# Antibody contacts around an exposed tryptophan on a helix-turn-helix protein

A tryptophan on a protein surface offers a broad, greasy face, but when glutamine and acidic residues surround it, a binder must cover the ring without leaving those polar groups unpartnered. This site, a helix and its flanking loops on a helix-turn-helix protein from Hyphomicrobiales, poses that problem to an antibody Fv. All structures and binding effects described here come from a structure prediction model, and none from experiment.

Target sequence: MDIQQRVGQNIKSARTAAGLSQWQLVARIEALAEDTGVDQSYLSGLEAGRRNPTLQTLWLVAQALGVPLTQITDDGAIQAPG

Starting Fv: VH: QVQLQESGPGLVAPSQSLSITCTVSGFSLTRYYMNWVRQPPGKGLEWLGMITRKGNTDYNSALKSRLSISKDNSKSQVFLKMNSLHTDDTARYYCARIDGLVMAYWGQGTTLTVSS VL: DIVLTQSPASLSASVGETVTITCRASGNVYGHLAWYQQKQGKSPQLLVYSASTLYDGVPSRFSGSGSGTQYSLKINSLQPEDFGSYYCQHYHDPPFTFGGGTKLEIK

This is the structural model for those sequences.
């Protein structure tokens, strides 16, 4: 599984755990900043692993979800002790 | 000041098509989603569909085969088209601006009567 | 599609009374629920969004509550200008359906 697929799955998991539709998440992102480039079609592709987002896009997604960026970027390869 | 104004034909025969225009001012259609909602006489509100900033659309499931929403950003106009009209399509038709997926700004609505 | 069932369909109340209108969803809408007021001959006006947040300028005698599939609009100390119809709407995922409405009549 490549990093785009891993990040996409992490975003989808965090979004569904927060009780948000893709439309709801996009609306939250749009409230945080203007001209984000994130619409529902983009978010669908991002969650499916078809997009290579910028760090700023991932940061906005994490803020809109209310989770740390590290949860979004977790690749599962390295685990820090407790 | 945010303003929305619907305009349409008023009276249309069954089986014909409807075109209603929503003209907006005080904001740009490139920055807000727009909804269409209708209300038959004496009845409740029915969501018809929306158009996003980039022009993507989503529609009422029961009506989607007959509905089309489009816009012209440069003219500040949103269009509702509906084919194969029935007398049950008689209603007041509203456009509304979506802010955070809710509708704080509504037009006055325009009445469509479908009668043979 | 999520179906919203409002109750009661109509009610009459006196000025000064407290009334509650309910909205039940056929599936979880996660608090993405709005309430609108419509006076006869007028366009709907937003009262509450996110289940419980009052829209700007709405009197504090209005309050919304609920979660999951069960939501309510409460009007404390009913005033003559509160006469009209009330609609719930969810906006979790399209289609953004409305409830059937509640007519509130003031005696």
């Amino acid at each position: 599984m490549d990093i785009q697929q891993r990040v996409g799955q992490n975003i989808k998991s965090a979004r569904t755990a927060a009780g948000l539709s893709q439309w709801q998440l996009v609306a939250r992102i749009e409230a945080l900043a203007e001209d984000t480039g994130v619409d529902q079609s983009y978010l669908s592709g991002l969650e499916a692993g078809r997009r290579n987002p910028t760090l700023q896009t991932l940061w906005l997604v994490a803020q809109a979800l209310g989770v740390p960026l590290t949860q979004i970027t977790d690749d599962g390869a390295i685990q820090a002790p407790g | 000041q945010v303003q929305l104004q619907e305009s349409g034909p008023g009276l249309v025969a069954p089986s014909q098509s409807l075109s209603i225009t929503c003209t907006v001012s005080g904001f740009s259609l490139t920055r807000y989603y727009m909804n269409w909602v209708r209300q038959p006489p004496g009845k409740g509100l029915e969501w018809l569909g929306m158009i996003t900033r980039k022009g993507n659309t989503d529609y009422n499931s029961a009506l989607k085969s007959r509905l089309s929403i489009s816009k012209d950003n440069s003219k500040s106009q949103v269009f509702l088209k509906m084919n194969s009209l029935h007398t049950d399509d008689t209603a007041r038709y509203y456009c509304a601006r979506i802010d955070g997926l809710v509708m704080a700004y509504w037009g006055q609505g325009t009445t469509l009567t479908v009668s043979s | 599609d999520i179906v919203l069932t409002q109750s009661p369909a109509s009610l009459s109340a006196s000025v000064g009374e407290t009334v509650t209108i309910t909205c039940r969803a056929s599936g979880n809408v996660y608090g993405h629920l709005a309430w609108y007021q419509q006076k006869q001959g007028k366009s709907p006006q937003l009262l509450v969004y996110s289940a419980s947040t009052l829209y700007d300028g709405v009197p504090s005698r209005f309050s919304g509550s609920g979660s999951g599939t069960q939501y309510s609009l409460k009007i404390n100390s009913l005033q003559p200008e509160d006469f009209g119809s009330y609609y719930c709407q969810h906006y979790h995922d399209p289609p953004f359906t409305f409830g059937g409405g509640t007519k509130l009549e003031i005696k």

Antibody residues carry H: for the heavy chain or L: for the light chain, and target residues have no prefix. Numbering is sequential along each chain. Each step makes one mutation in the parent, the best design up to that point.

In the starting complex, both chains gather around W23, while the light chain also reads G19, L20, S21 and Q24. H:R31, H:R53 and H:K54 form salt bridges with E34, E30 and D39, respectively.

## The helix and the loop before it

Step 1 makes H:Y33P in CDR-H1, where the tyrosine lies against W23 and hydrogen-bonds to E30. By the model, the variant is far less likely to bind, and it has no reliable placement on the target. Proline offers neither an aromatic face nor a hydrogen-bond donor, and it may also distort the backbone.

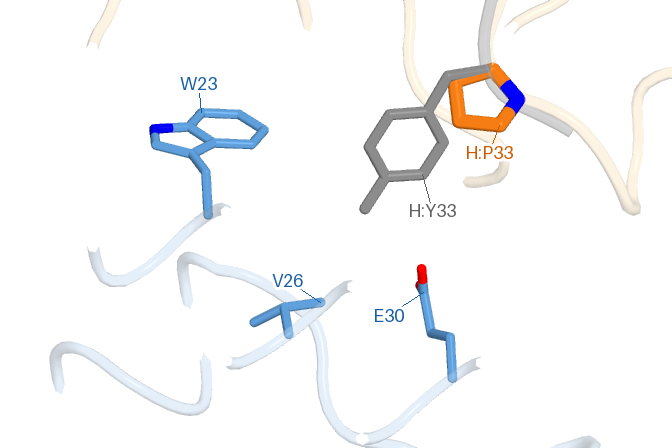
H:Y33P overlaid on the parent's pose near W23, V26 and E30, with the old side chain gray, the new one orange and target residues blue. Only one of the repeated predictions is pictured each time, with dashes for its possible hydrogen bonds; some don't hold up in repeat predictions, and the text doesn't count them.

In step 2, L:Y30I replaces a CDR-L1 tyrosine that rests on G19. The predicted chance of binding falls steeply, and no convincing complex emerges. Glycine leaves the target backbone exposed, and a flat ring probably covers it better than a short, branched side chain.

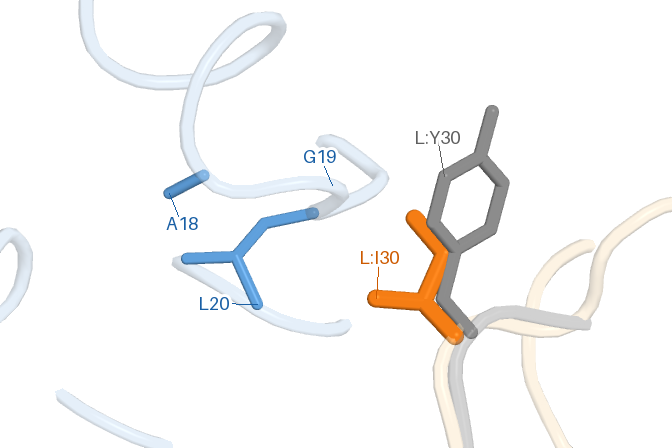
L:Y30I overlaid on the parent's pose beside A18, G19 and L20.

H:L101M, step 3, alters the CDR-H3 leucine that sits against W23, Q24 and A27. The model finds binding much less likely and cannot settle on an arrangement. Methionine is also hydrophobic, so the loss suggests that this spot on the helix needs leucine's compact, forked shape.

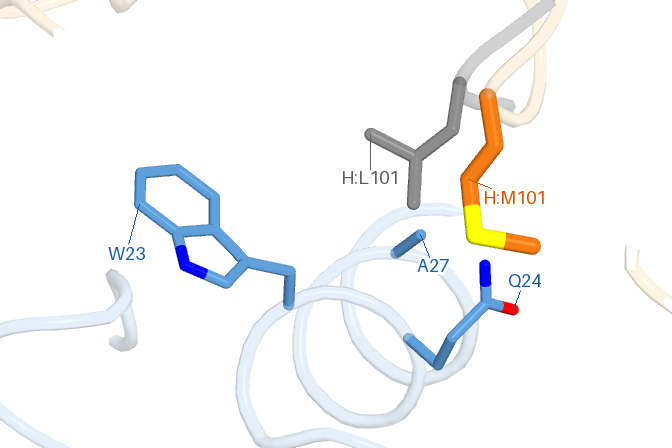
H:L101M superimposed on the parent's pose with W23, Q24 and A27.

Step 4 introduces L:Y91L in CDR-L3. The tyrosine contacts Q24 and also makes a backbone hydrogen bond to it. This variant is far less likely to bind, by the model, and its position is uncertain. Leucine could in principle keep the backbone bond, so lost ring packing may matter in this parent.

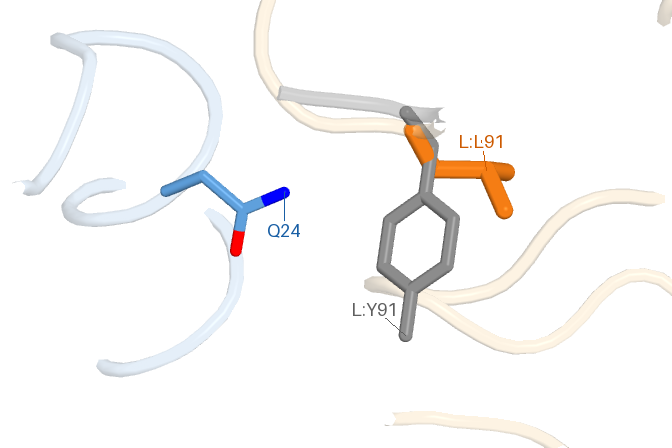
L:Y91L placed in the parent's pose next to Q24.

Step 5 returns to the tyrosine over G19 with L:Y30R. Binding is predicted to be less likely. Arginine still touches G19, but its flexible, charged side chain is presumably a poorer cover than the ring. The starting design remains the parent.

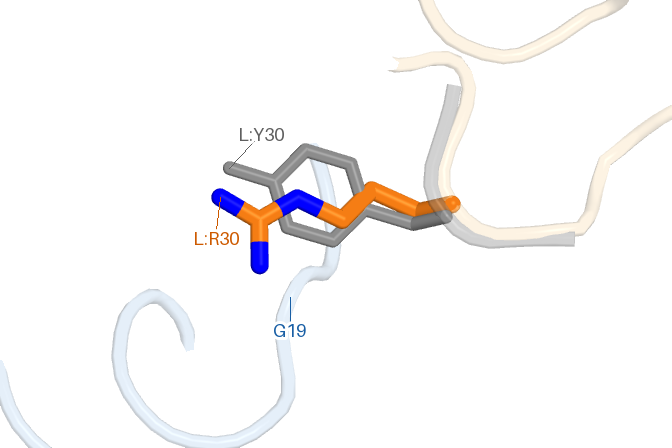
L:Y30R and target residue G19.

## The heavy-chain surface facing W23

Step 6, H:T52G, removes a CDR-H2 side chain that leans on W23. The model rates the result far less likely to bind and gives no dependable pose. Glycine probably leaves a gap beside the indole and loosens the loop that carries H:R53 and H:K54.

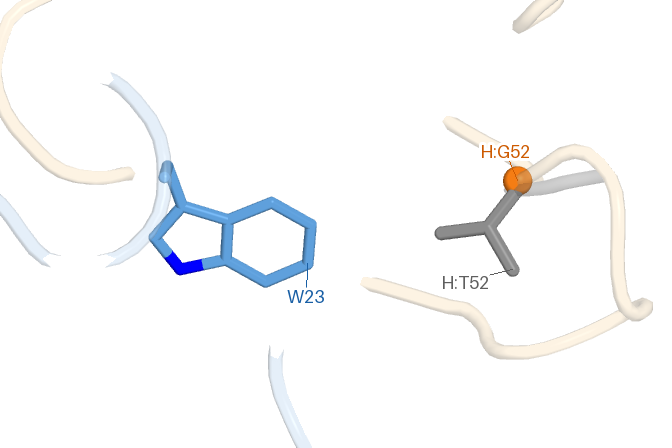
H:T52G overlaid on the parent's pose beside W23.

In step 7, H:D58Q changes a CDR-H2 aspartate that only grazes W23. The variant is more likely to bind, by the model, and becomes the parent. Glutamine now lies against the tryptophan. Its extra methylene plausibly supplies the reach, and shedding a negative charge may also suit this acidic site.

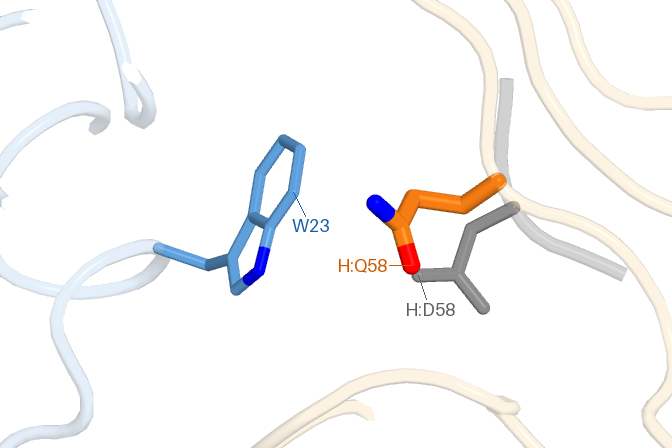
H:D58Q and target residue W23.

Step 8 puts H:T52I at the threonine adjoining W23. The predicted likelihood of binding rises, and the new parent carries both H:D58Q and H:T52I. Isoleucine maintains the W23 contact. It keeps threonine's branch at the beta carbon while offering a larger, wholly nonpolar surface, which likely fits the indole better.

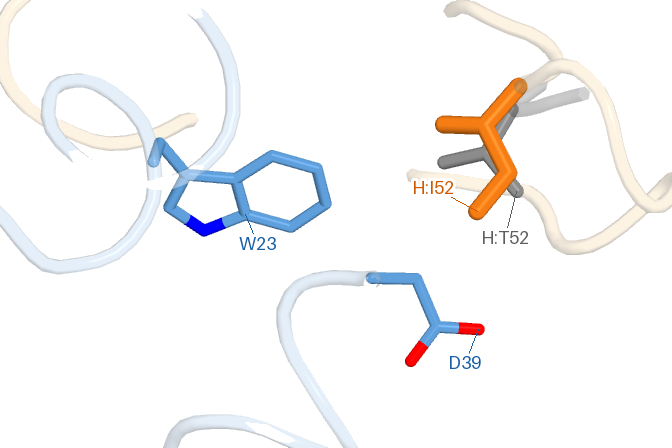
H:T52I with W23 and D39.

H:Y33W follows in step 9, at the tyrosine that in this parent touches W23 and E30 and hydrogen-bonds to E30. The model judges it less likely to bind. The new tryptophan keeps those contacts and reaches V26, and H:R53 gains a hydrogen bond to the E30 backbone. However, H:I52 and H:L101 come away from W23, and L:H32 loses its hydrogen bond to Q24. The larger ring seems to add contacts at the expense of its neighbours' fit.

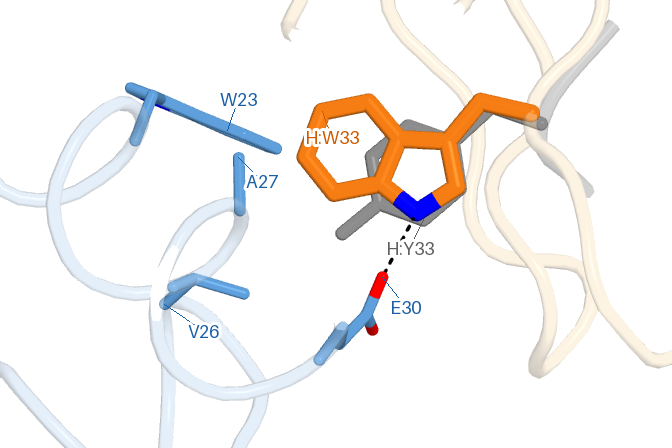
H:Y33W with W23, V26, A27 and E30.

## The light-chain loops and the neighbouring CDR-H2

Step 10 applies L:Y91L to the current parent, in which the tyrosine holds Q24 through the backbone hydrogen bond alone. By the model, the variant is about as likely to bind as the parent, which is retained. The backbone bond survives, L:H32 loses its hydrogen bond to Q24, and H:R31 gains a salt bridge with D35. The contrast with step 4 shows that a mutation's effect depends on its background. Perhaps the CDR-H2 changes make the ring dispensable.

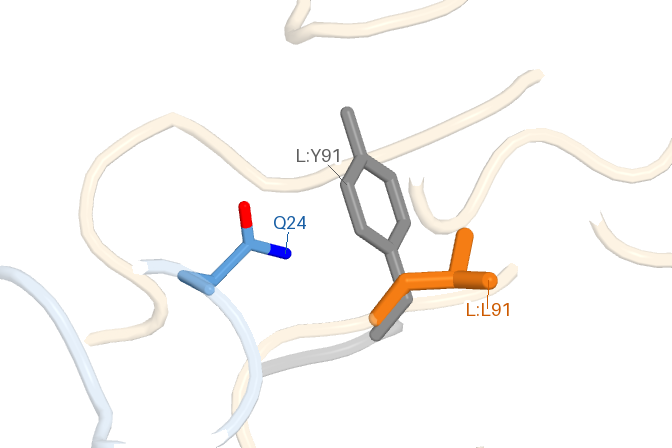
L:Y91L and target residue Q24.

In step 11, H:I52L swaps the isoleucine against W23 for its isomer. Binding becomes less likely in the prediction. Leucine still meets W23 and L:Y91 regains its packing on Q24, but H:Y33 slips off W23 and the hydrogen bond from L:H32 to Q24 is lost. With size unchanged, the position of the branch is the probable cause.

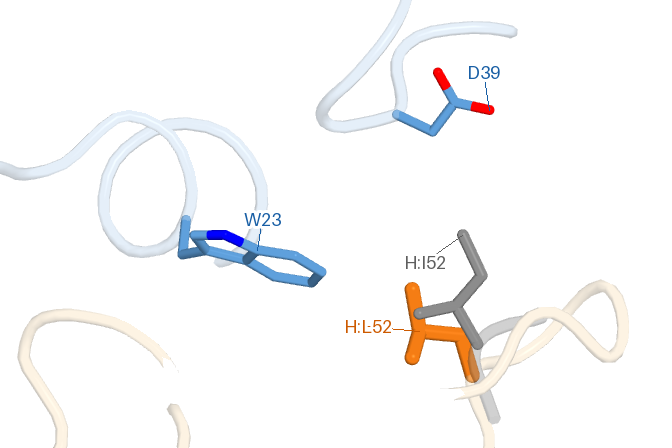
H:I52L with W23 and D39.

Step 12 makes L:P94M at the CDR-L3 proline that borders W23. The model considers this variant much less likely to bind and fails to place it with confidence. Proline probably both shapes the loop and presents a compact ring to the indole, and a flexible methionine does neither.

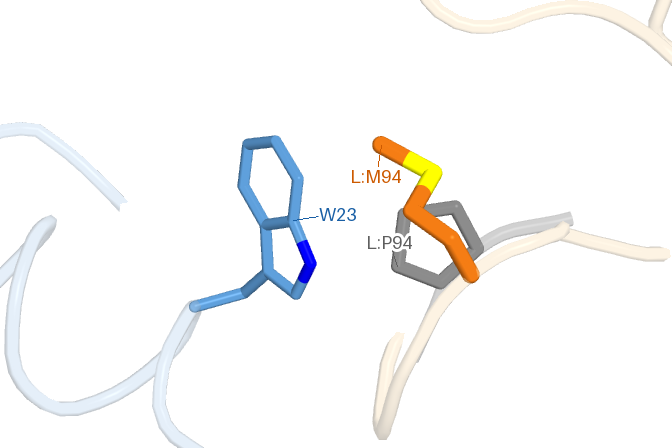
L:P94M superimposed on the parent's pose near W23.

L:Y91T, step 13, shortens the residue whose backbone bond holds Q24. The modelled chance of binding is essentially unchanged, and the parent stays. As with leucine in step 10, the backbone bond persists while L:H32 loses its hydrogen bond to Q24. Threonine's hydroxyl makes no new bond to the target, possibly for lack of reach.

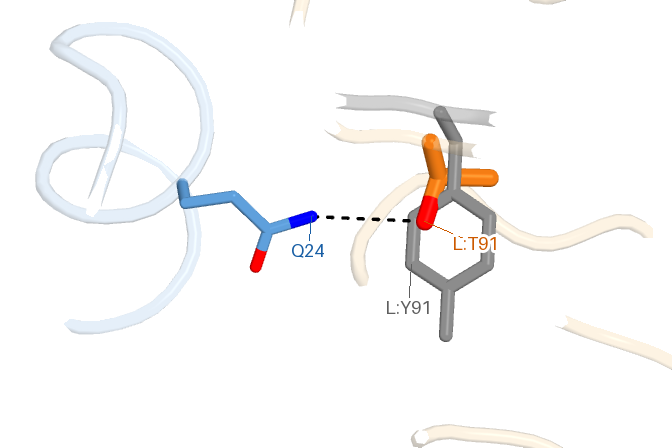
L:Y91T and target residue Q24.

Step 14 tries L:Y30R in the current parent, where the tyrosine still covers G19. It is less likely to bind, by the model. Arginine only brushes T16 and G19, and L:H92 loses contact with L20. Together with steps 2 and 5, this suggests that the ring steadies this edge of the interface.

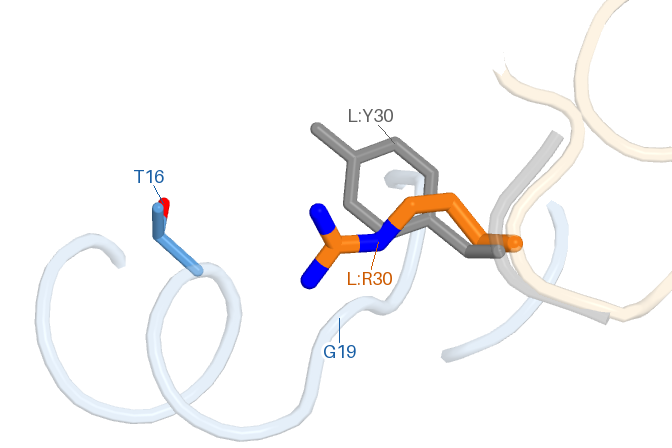
L:Y30R with T16 and G19.

Step 15, L:P94Y, puts an aromatic residue in place of the proline beside W23. The prediction makes binding far less likely, with no trustworthy complex. Tyrosine can stack with tryptophan in other settings, but here, like methionine, it may be too large or may fail to hold the loop's shape.

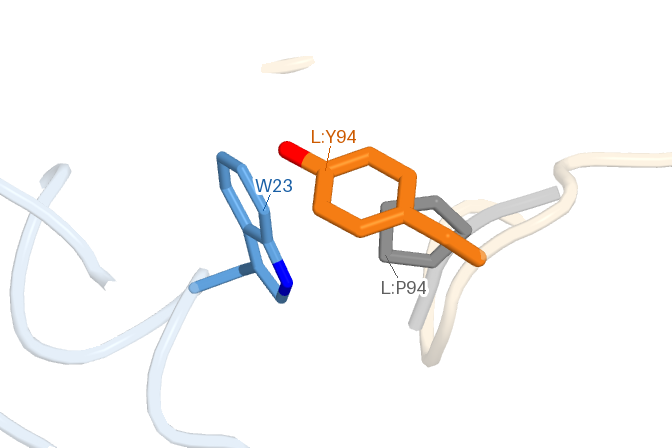
L:P94Y overlaid on the parent's pose near W23.

In step 16, L:Y91N places an amide at the position backbone-bonded to Q24. The model finds this variant more likely to bind, and it is carried forward. Asparagine keeps the backbone bond and adds a side-chain hydrogen bond to Q24, while H:I52 gains contact with D39. L:H32 loses its hydrogen bond to Q24, as it does with leucine or threonine here, but only asparagine supplies a replacement. That pairing of amides probably explains the gain.

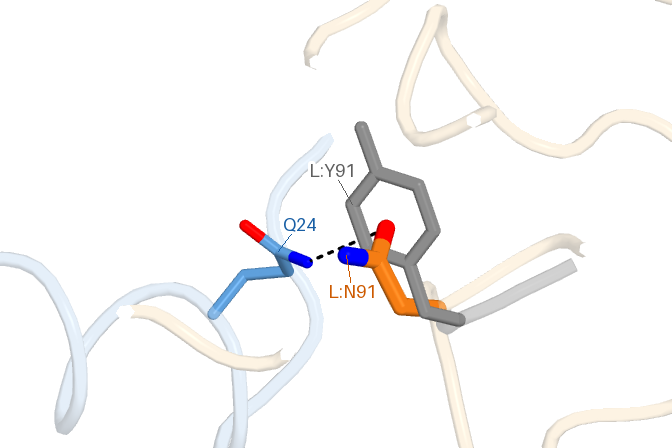
L:Y91N and target residue Q24.

## The assembled interface

The best design combines H:D58Q, H:T52I and L:Y91N. By the model, it is far more likely to bind than the starting Fv, and its interface is predicted with confidence.

Final Fv: VH: QVQLQESGPGLVAPSQSLSITCTVSGFSLTRYYMNWVRQPPGKGLEWLGMIIRKGNTQYNSALKSRLSISKDNSKSQVFLKMNSLHTDDTARYYCARIDGLVMAYWGQGTTLTVSS VL: DIVLTQSPASLSASVGETVTITCRASGNVYGHLAWYQQKQGKSPQLLVYSASTLYDGVPSRFSGSGSGTQYSLKINSLQPEDFGSYYCQHNHDPPFTFGGGTKLEIK

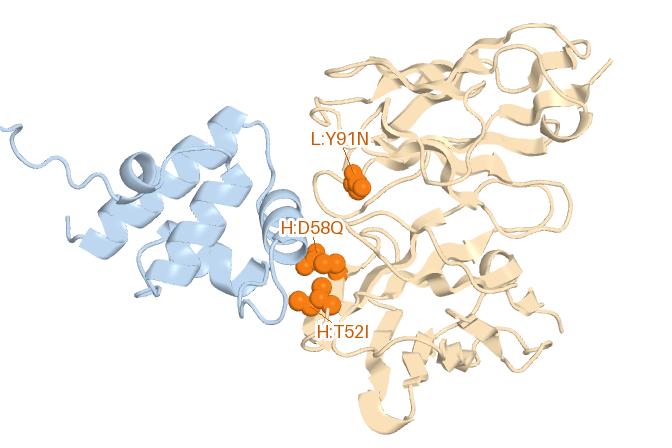
The whole final complex, with the target pale blue, the binder pale orange and side chains that differ from the start as orange spheres.

## What the target wants

The predictions favor a closely fitted enclosure for W23, built from H:M50, H:I52, H:Q58, H:L101 and L:P94. They prefer a beta-branched hydrophobe at H:52, a neutral side chain long enough to reach the indole at H:58, leucine at H:101 and proline at L:94.

Around this core, they favor asparagine at L:91 to pair with Q24, tyrosine at H:33 to hydrogen-bond with E30, and tyrosine at L:30 to cover G19. The salt bridges from H:R31, H:R53 and H:K54 persist in the final design, as do the contacts of L:H32 and L:H92 with L20, S21 and Q24, although none of these residues is tested by mutation.

The changes to avoid, by the model, are glycine or leucine at H:52, proline or tryptophan at H:33, methionine at H:101, bulky replacements for L:P94, and isoleucine or arginine at L:30. Near W23, shape appears to count for more than added bulk or hydrophobicity alone.